# Refining a nanobody against human cadherin-6

Cadherin-6 is a calcium-dependent cell adhesion protein, and the target here is one of its cadherin domains.

Target sequence: SKLAYILQIREDAQINTTIGSVTAQDPDAARNPVKYSVDRHTDMDRIFNIDSGNGSIFTSKLLDRETLLWHNITVIATEINNPKQSSRVPLYIKVLDVNDNAP

Starting nanobody: QVQLQESGGGLVQAGGSLRLSCAASGSDISNNLLTWYRQAPGKQREWVATMLPNGFIVYASSVEGRFTLSRDNAKNTVYLQMNSLKPEDTAVYYCNLQDGNTGYWGQGTQVTVSS

A model of the two together, with the target as the first chain:
Amino acid sequence: SKLAYILQIREDAQINTTIGSVTAQDPDAARNPVKYSVDRHTDMDRIFNIDSGNGSIFTSKLLDRETLLWHNITVIATEINNPKQSSRVPLYIKVLDVNDNAP
Amino acid sequence: QVQLQESGGGLVQAGGSLRLSCAASGSDISNNLLTWYRQAPGKQREWVATMLPNGFIVYASSVEGRFTLSRDNAKNTVYLQMNSLKPEDTAVYYCNLQDGNTGYWGQGTQVTVSS
Repeated sequence: SKLAYILQIREDAQINTTIGSVTAQDPDAARNPVKYSVDRHTDMDRIFNIDSGNGSIFTSKLLDRETLLWHNITVIATEINNPKQSSRVPLYIKVLDVNDNAP
Repeated sequence: QVQLQESGGGLVQAGGSLRLSCAASGSDISNNLLTWYRQAPGKQREWVATMLPNGFIVYASSVEGRFTLSRDNAKNTVYLQMNSLKPEDTAVYYCNLQDGNTGYWGQGTQVTVSS
């Protein structure tokens, strides 16, 4: 797993546009399955969501009129067999300008 | 009040090097997102590189291997070392500091690469 994730999305992206994915694994063993969620305090407008099983990140709202270049949200990975064990992974999402074509 | 001042731009021949500086005041650059952008005449602004709060650095593919982003926390300054410059790198370079959900921009510094 990575210490942080960097993804990008066009400002004019439709709802349910996949941005990328996150993987969090137990550093001691690869066999502790986790479920993923977004820390809603870091995304109060609920612009982004995550597939709880595979870690796929996608949009839940249009990105209209955002002035920030980056969204800094936190993904929570919670061990299914030990729900008191969770980890927090920073996710940085760069919003590409409508008038700028992403490579 | 957060203020950013870029410097180090100029005229250089292709293959040359420049080091841009972005001096910040009013906010500590540690623990913030630090980004360089560039904008060529008649073109849209292009992302160049970002240093994340944890120190991890991401580069645009067009500059990876040629540009190096660094910082000096004691001087509250971010640097962009630009090597192997090409005419396509000609642009005004802008520094951006993002503190949480608030972004701050510098005035820009002109880089001109002659062929």

The site centres on the target's strand residues I6, W70 and Y92, with L68 and L69 in an adjoining loop. Numbering is sequential along each chain and follows no antibody scheme. All structures and binding effects described here are computed predictions, not measurements.

## Round 1: G103→Q

In the nanobody's CDR3, G103 only grazes target L68. Glutamine here ranks better and is carried forward. The pose shifts, and Q103 rests against L68 and hydrogen-bonds to the backbone of target T67. Its amide probably supplies an anchor that glycine cannot.

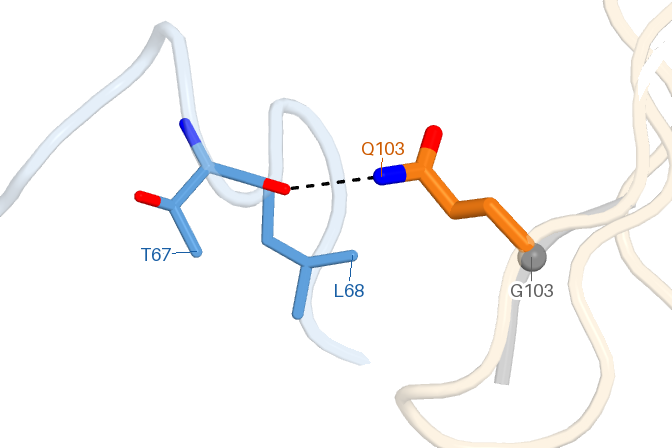
G103→Q near target T67 and L68, with the old binder laid onto the new pose, the old side chain gray, the new one orange and target residues blue. Only one of the repeated predictions is pictured each time, with dashes for its possible hydrogen bonds; only those that persist from model to model count as bonds in the text.

## Round 2: T50→L

T50, in CDR2, lies against target W70 and hydrogen-bonds to it. Leucine is predicted to destabilize the complex severely, and T50 stays. The variant has no reliable placement, plausibly because leucine removes the hydroxyl and adds bulk beside the indole ring.

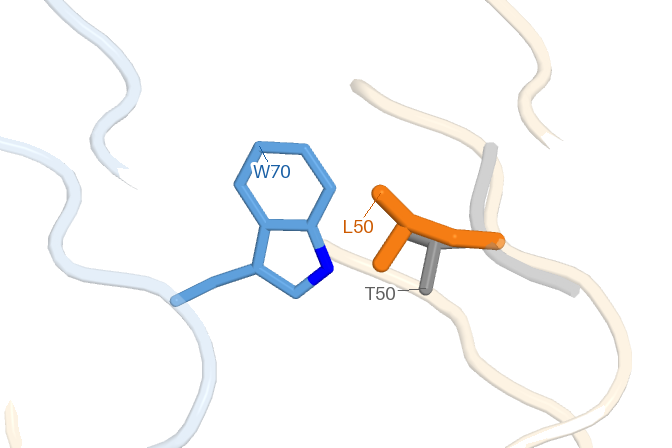
T50→L beside target W70, with the variant laid onto the earlier design's pose.

## Round 3: T50→W and F56→V

These substitutions replace T50, at target W70, and CDR2's F56, which touches target I6. The pair ranks far worse and is discarded. No dependable pose emerges. Tryptophan may crowd W70, while valine may fall short of I6.

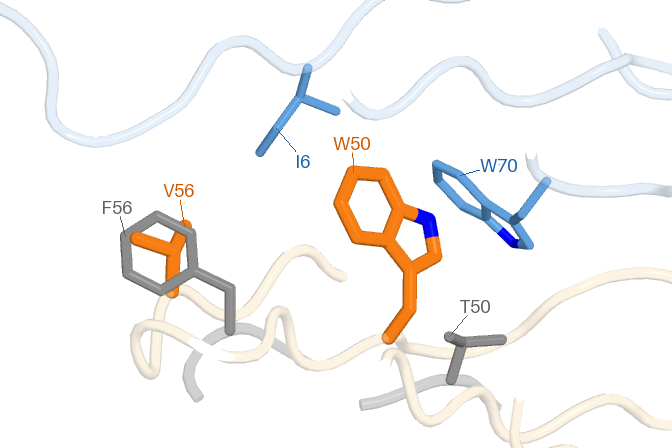
T50→W and F56→V with target I6 and W70.

## Round 4: T50→V and N101→Q

T50 again gives up its place at target W70, and CDR3's N101, which contacts target L68, is lengthened. The result ranks far below the best design so far, with an uncertain pose. Valine has roughly threonine's shape, so the missing hydroxyl is a suspect, although Q101 could also contribute.

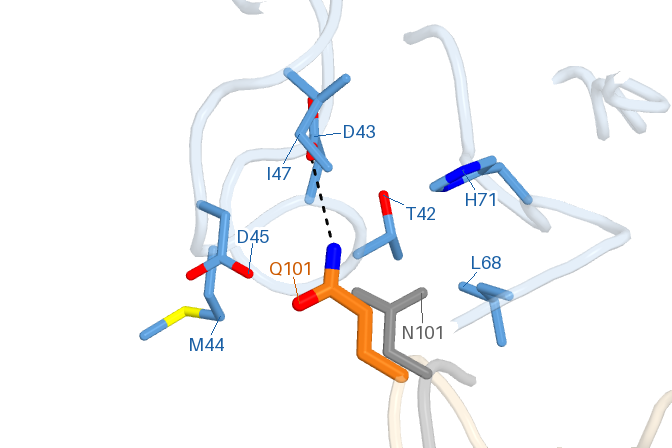
N101→Q amid target residues including T42, D45, L68 and H71.

## Round 5: L52→F, N54→E and F56→L

In CDR2, L52 touches target I6, W70 and Y92, N54 brushes A4, and F56 meets I6. Together, the substitutions are predicted to stabilize the complex greatly, and all are kept.

F52 and L56 retain their predecessors' partners. E54 extends across target L3, A4, P90 and Y92 and hydrogen-bonds to Y92, while the nanobody's P53 loses its Y92 contact. The broader coverage may explain the gain, as may phenylalanine's fit among aromatic neighbours, but no single substitution can be credited.

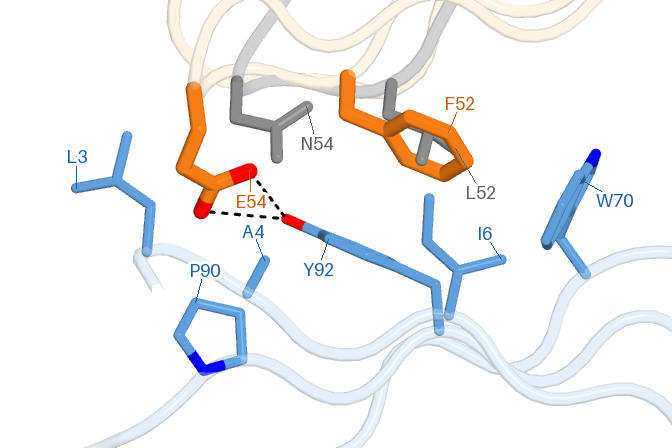
L52→F and N54→E with target L3, A4, I6, W70, P90 and Y92.

## Round 6: T50→W, F52→V and N101→L

T50 bonds to target W70, and F52 spans I6, W70 and Y92. N101, beside target L68, now also hydrogen-bonds to the backbone of T42 and N72. This combination ranks much worse and is dropped. The model cannot place it with confidence, perhaps because it sacrifices hydrogen bonds and aromatic packing at once.

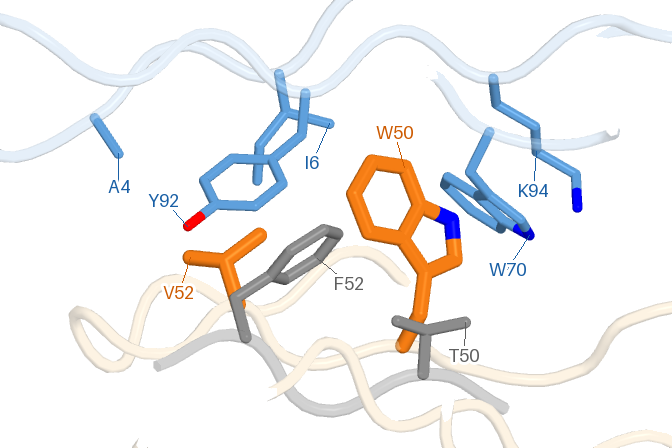
F52→V and T50→W near target I6, W70 and Y92.

## Round 7: L33→I, T50→K and F52→P

CDR1's L33 contacts target W70, N72 and Y92, and T50 and F52 share W70 with it. A large predicted destabilization follows, with no trustworthy pose. Lysine brings charge to a largely nonpolar patch and proline may distort CDR2, so the subtler change to isoleucine cannot be judged.

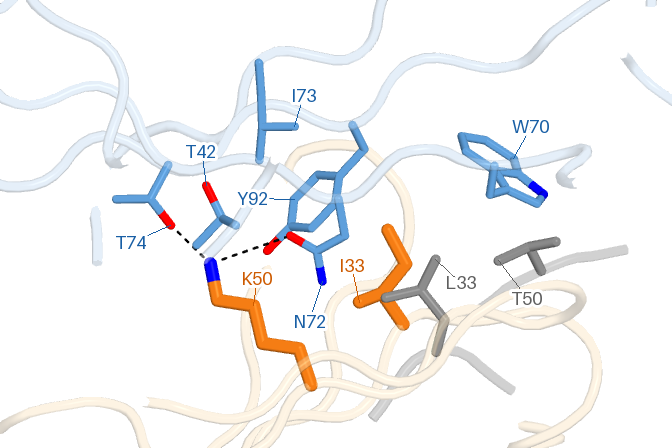
L33→I and T50→K near target W70, N72 and Y92.

## Round 8: E54→R and Q98→K

E54 covers the patch from target L3 to Y92, and CDR3's Q98 hydrogen-bonds to the backbone of target W70. The variant ranks far worse and is set aside. Its binding mode is unresolved. Neither positive side chain can accept a hydrogen bond as the originals can, which may matter.

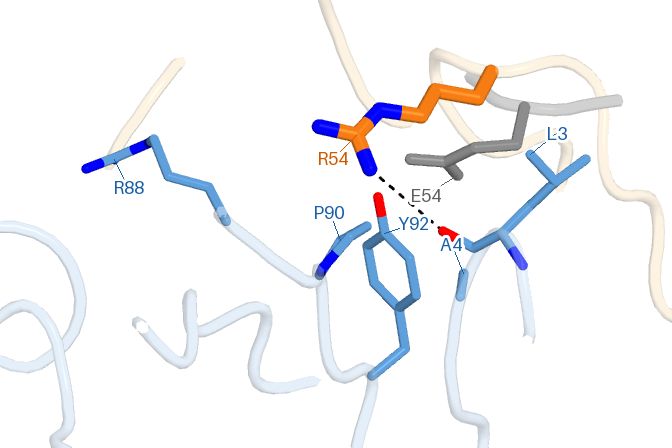
E54→R near target L3, A4, R88, P90 and Y92.

## Round 9: F52→Y, L56→R and G100→D

F52 and L56 both touch target I6, with F52 also reaching W70 and Y92, while CDR3's G100 skims target N72. These changes are predicted to destabilize the complex sharply, leaving the pose in doubt. Added polarity near I6 is one possible cause, and lost flexibility in CDR3 is another.

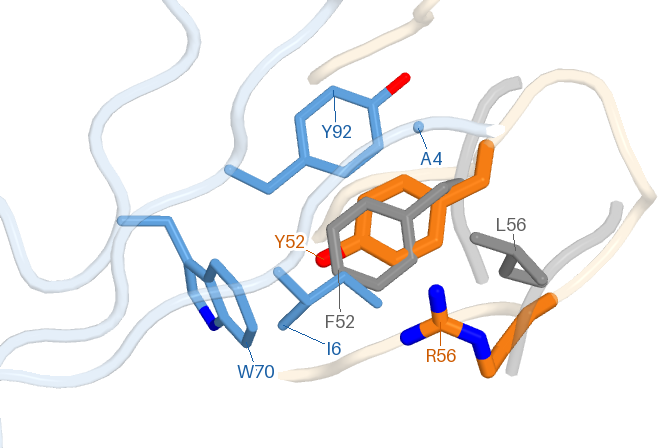
F52→Y and L56→R with target A4, I6, W70 and Y92.

## Round 10: L33→Q, E54→S and Q103→R

L33 leans on target W70, N72 and Y92, E54 bonds to Y92, and Q103 bonds to the T67 backbone. With all three replaced, the design ranks much worse and finds no settled position. Serine probably lacks glutamate's reach, and glutamine may suit the aromatic rings poorly, but the effects cannot be separated.

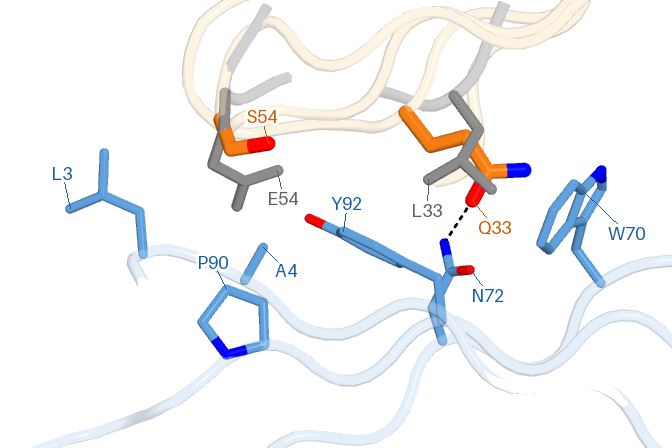
E54→S and L33→Q among target L3, A4, W70, N72, P90 and Y92.

## Round 11: E54→V, Q98→V and N101→T

The original residues all make hydrogen bonds: E54 to target Y92, Q98 to the W70 backbone, and N101 to the T42 and N72 backbone. The substitutions rank far worse, so none is retained. No credible pose is found, and the short, branched replacements may be unable to preserve those bonds.

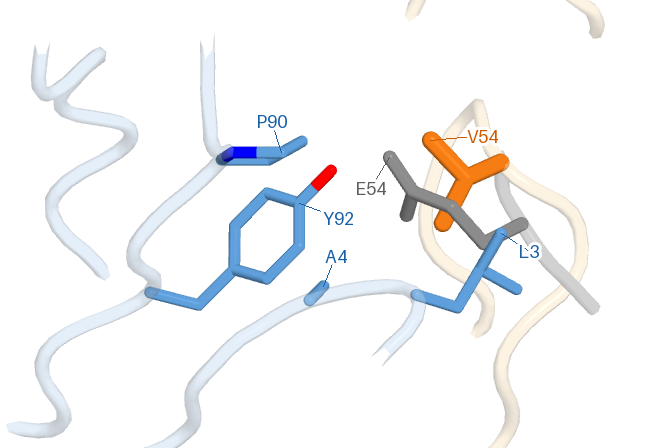
E54→V beside target L3, A4, P90 and Y92.

## Round 12: V58→E and N101→R

CDR2's V58 currently touches target W70, and N101 sits against L68 while bonding to the T42 and N72 backbone. This pair is predicted to stabilize the complex and joins the best design so far.

E58 lies against target I6. R101 keeps the L68 contact but loses the hydrogen bonds, and the nanobody's Q98 gains a contact with L68. The contacts do not clearly explain the improvement, and neither new charge forms a modelled salt bridge.

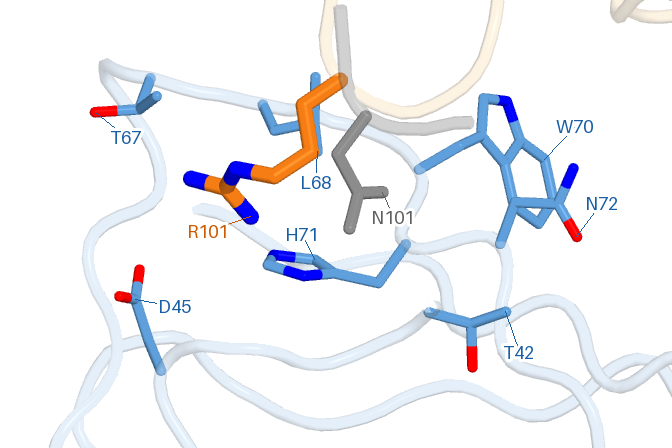
N101→R near target T42, D45, L68 and N72.

## Round 13: L33→A and L56→H

L33 rests on target W70 and Y92, and L56 on I6. Replacing both leucines ranks far worse and leaves the docking uncertain. Alanine may open a gap, and histidine is a more polar partner for I6.

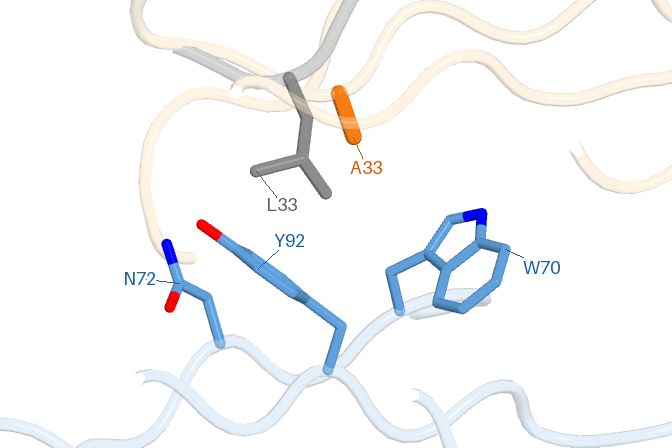
L33→A with target W70, N72 and Y92.

## Round 14: F52→D

F52 fits among target I6, W70 and Y92. Aspartate alone is predicted to destabilize the complex heavily, so phenylalanine stays. No convincing pose remains, probably because a small, charged group can neither fill this hydrophobic space nor easily shed its water.

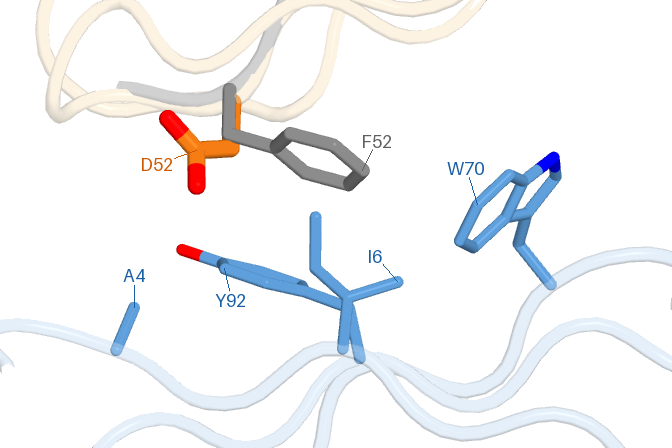
F52→D among target A4, I6, W70 and Y92.

## Round 15: L33→R

L33 contacts the rings of target W70 and Y92. By itself, arginine ranks much worse, with no reliable placement. Although arginine can stack on aromatic rings, its length and charge seem ill-suited to this spot.

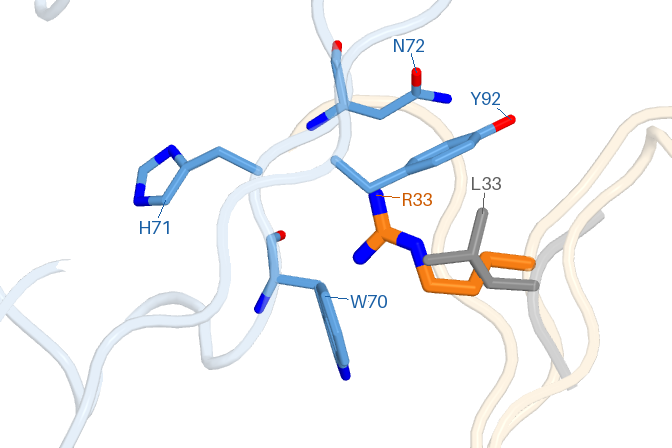
L33→R beside target W70, H71, N72 and Y92.

## Round 16: F52→Q and E54→Q

Both residues touch target Y92, with F52 also meeting I6 and W70, and E54 reaching L3, A4 and P90. The prediction is a steep destabilization and an ill-defined pose. Losing the ring is a likely cause, given round 14, so the need for E54's charge remains open.

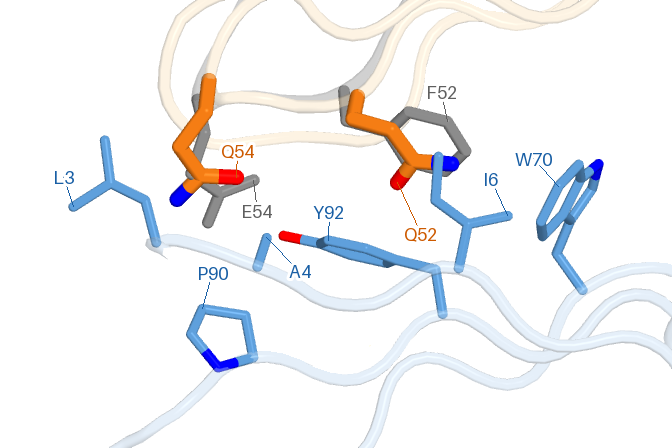
E54→Q and F52→Q with target L3, A4, I6, W70, P90 and Y92.

## Round 17: L56→F and E58→A

L56 and E58 both lie against target I6. The variant ranks far worse and is not kept. F56 touches target L3 and A4 instead, and A58 makes no consistent contact. Uncovering I6 probably accounts for the loss, though either substitution could be responsible.

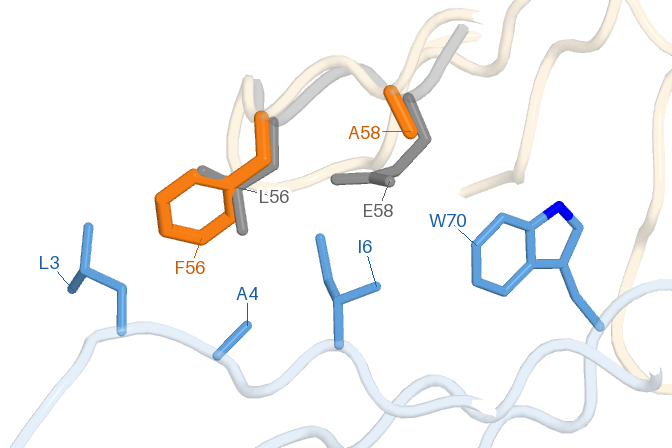
L56→F and E58→A with target L3, A4, I6 and W70.

## The best design overall

The round 12 design ranks far better than the start and has a confidently predicted interface. It carries L52→F, N54→E, F56→L, V58→E, N101→R and G103→Q.

Final nanobody: QVQLQESGGGLVQAGGSLRLSCAASGSDISNNLLTWYRQAPGKQREWVATMFPEGLIEYASSVEGRFTLSRDNAKNTVYLQMNSLKPEDTAVYYCNLQDGRTQYWGQGTQVTVSS

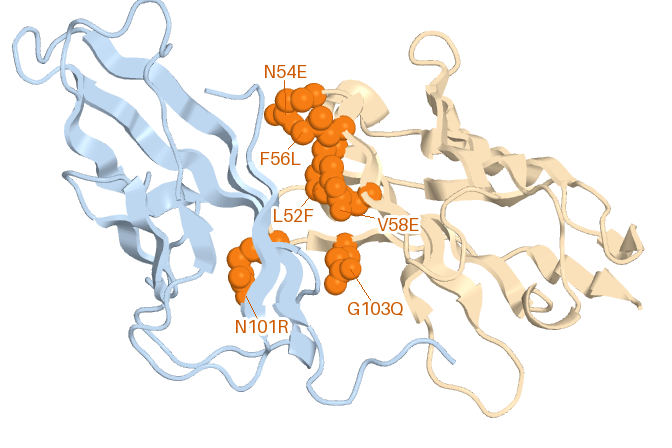
The final complex, with the target pale blue, the binder pale orange and side chains that differ from the start as orange spheres.

## What this target wants from a binder

The predictions favor close, mostly hydrophobic packing around target I6, W70 and Y92. On the nanobody, that means leucine at 33, phenylalanine at 52 and a small, hydrogen-bonding threonine at 50. L56 and E58 cover I6, while the long E54 bonds to Y92 and reaches L3, A4 and P90.

Around target L68, the predictions favor long polar side chains in CDR3: Q98 and Q103 bond to the backbone of target W70 and T67, with R101 alongside. The nanobody's framework residues Y37 and W47 cover target L69, and W47 also meets K94.

The clearest things to avoid, each tested alone, are leucine at 50, aspartate at 52 and arginine at 33. Changes that shorten E54 or uncover I6 also look unfavorable in the predictions, but they were tested only in combination.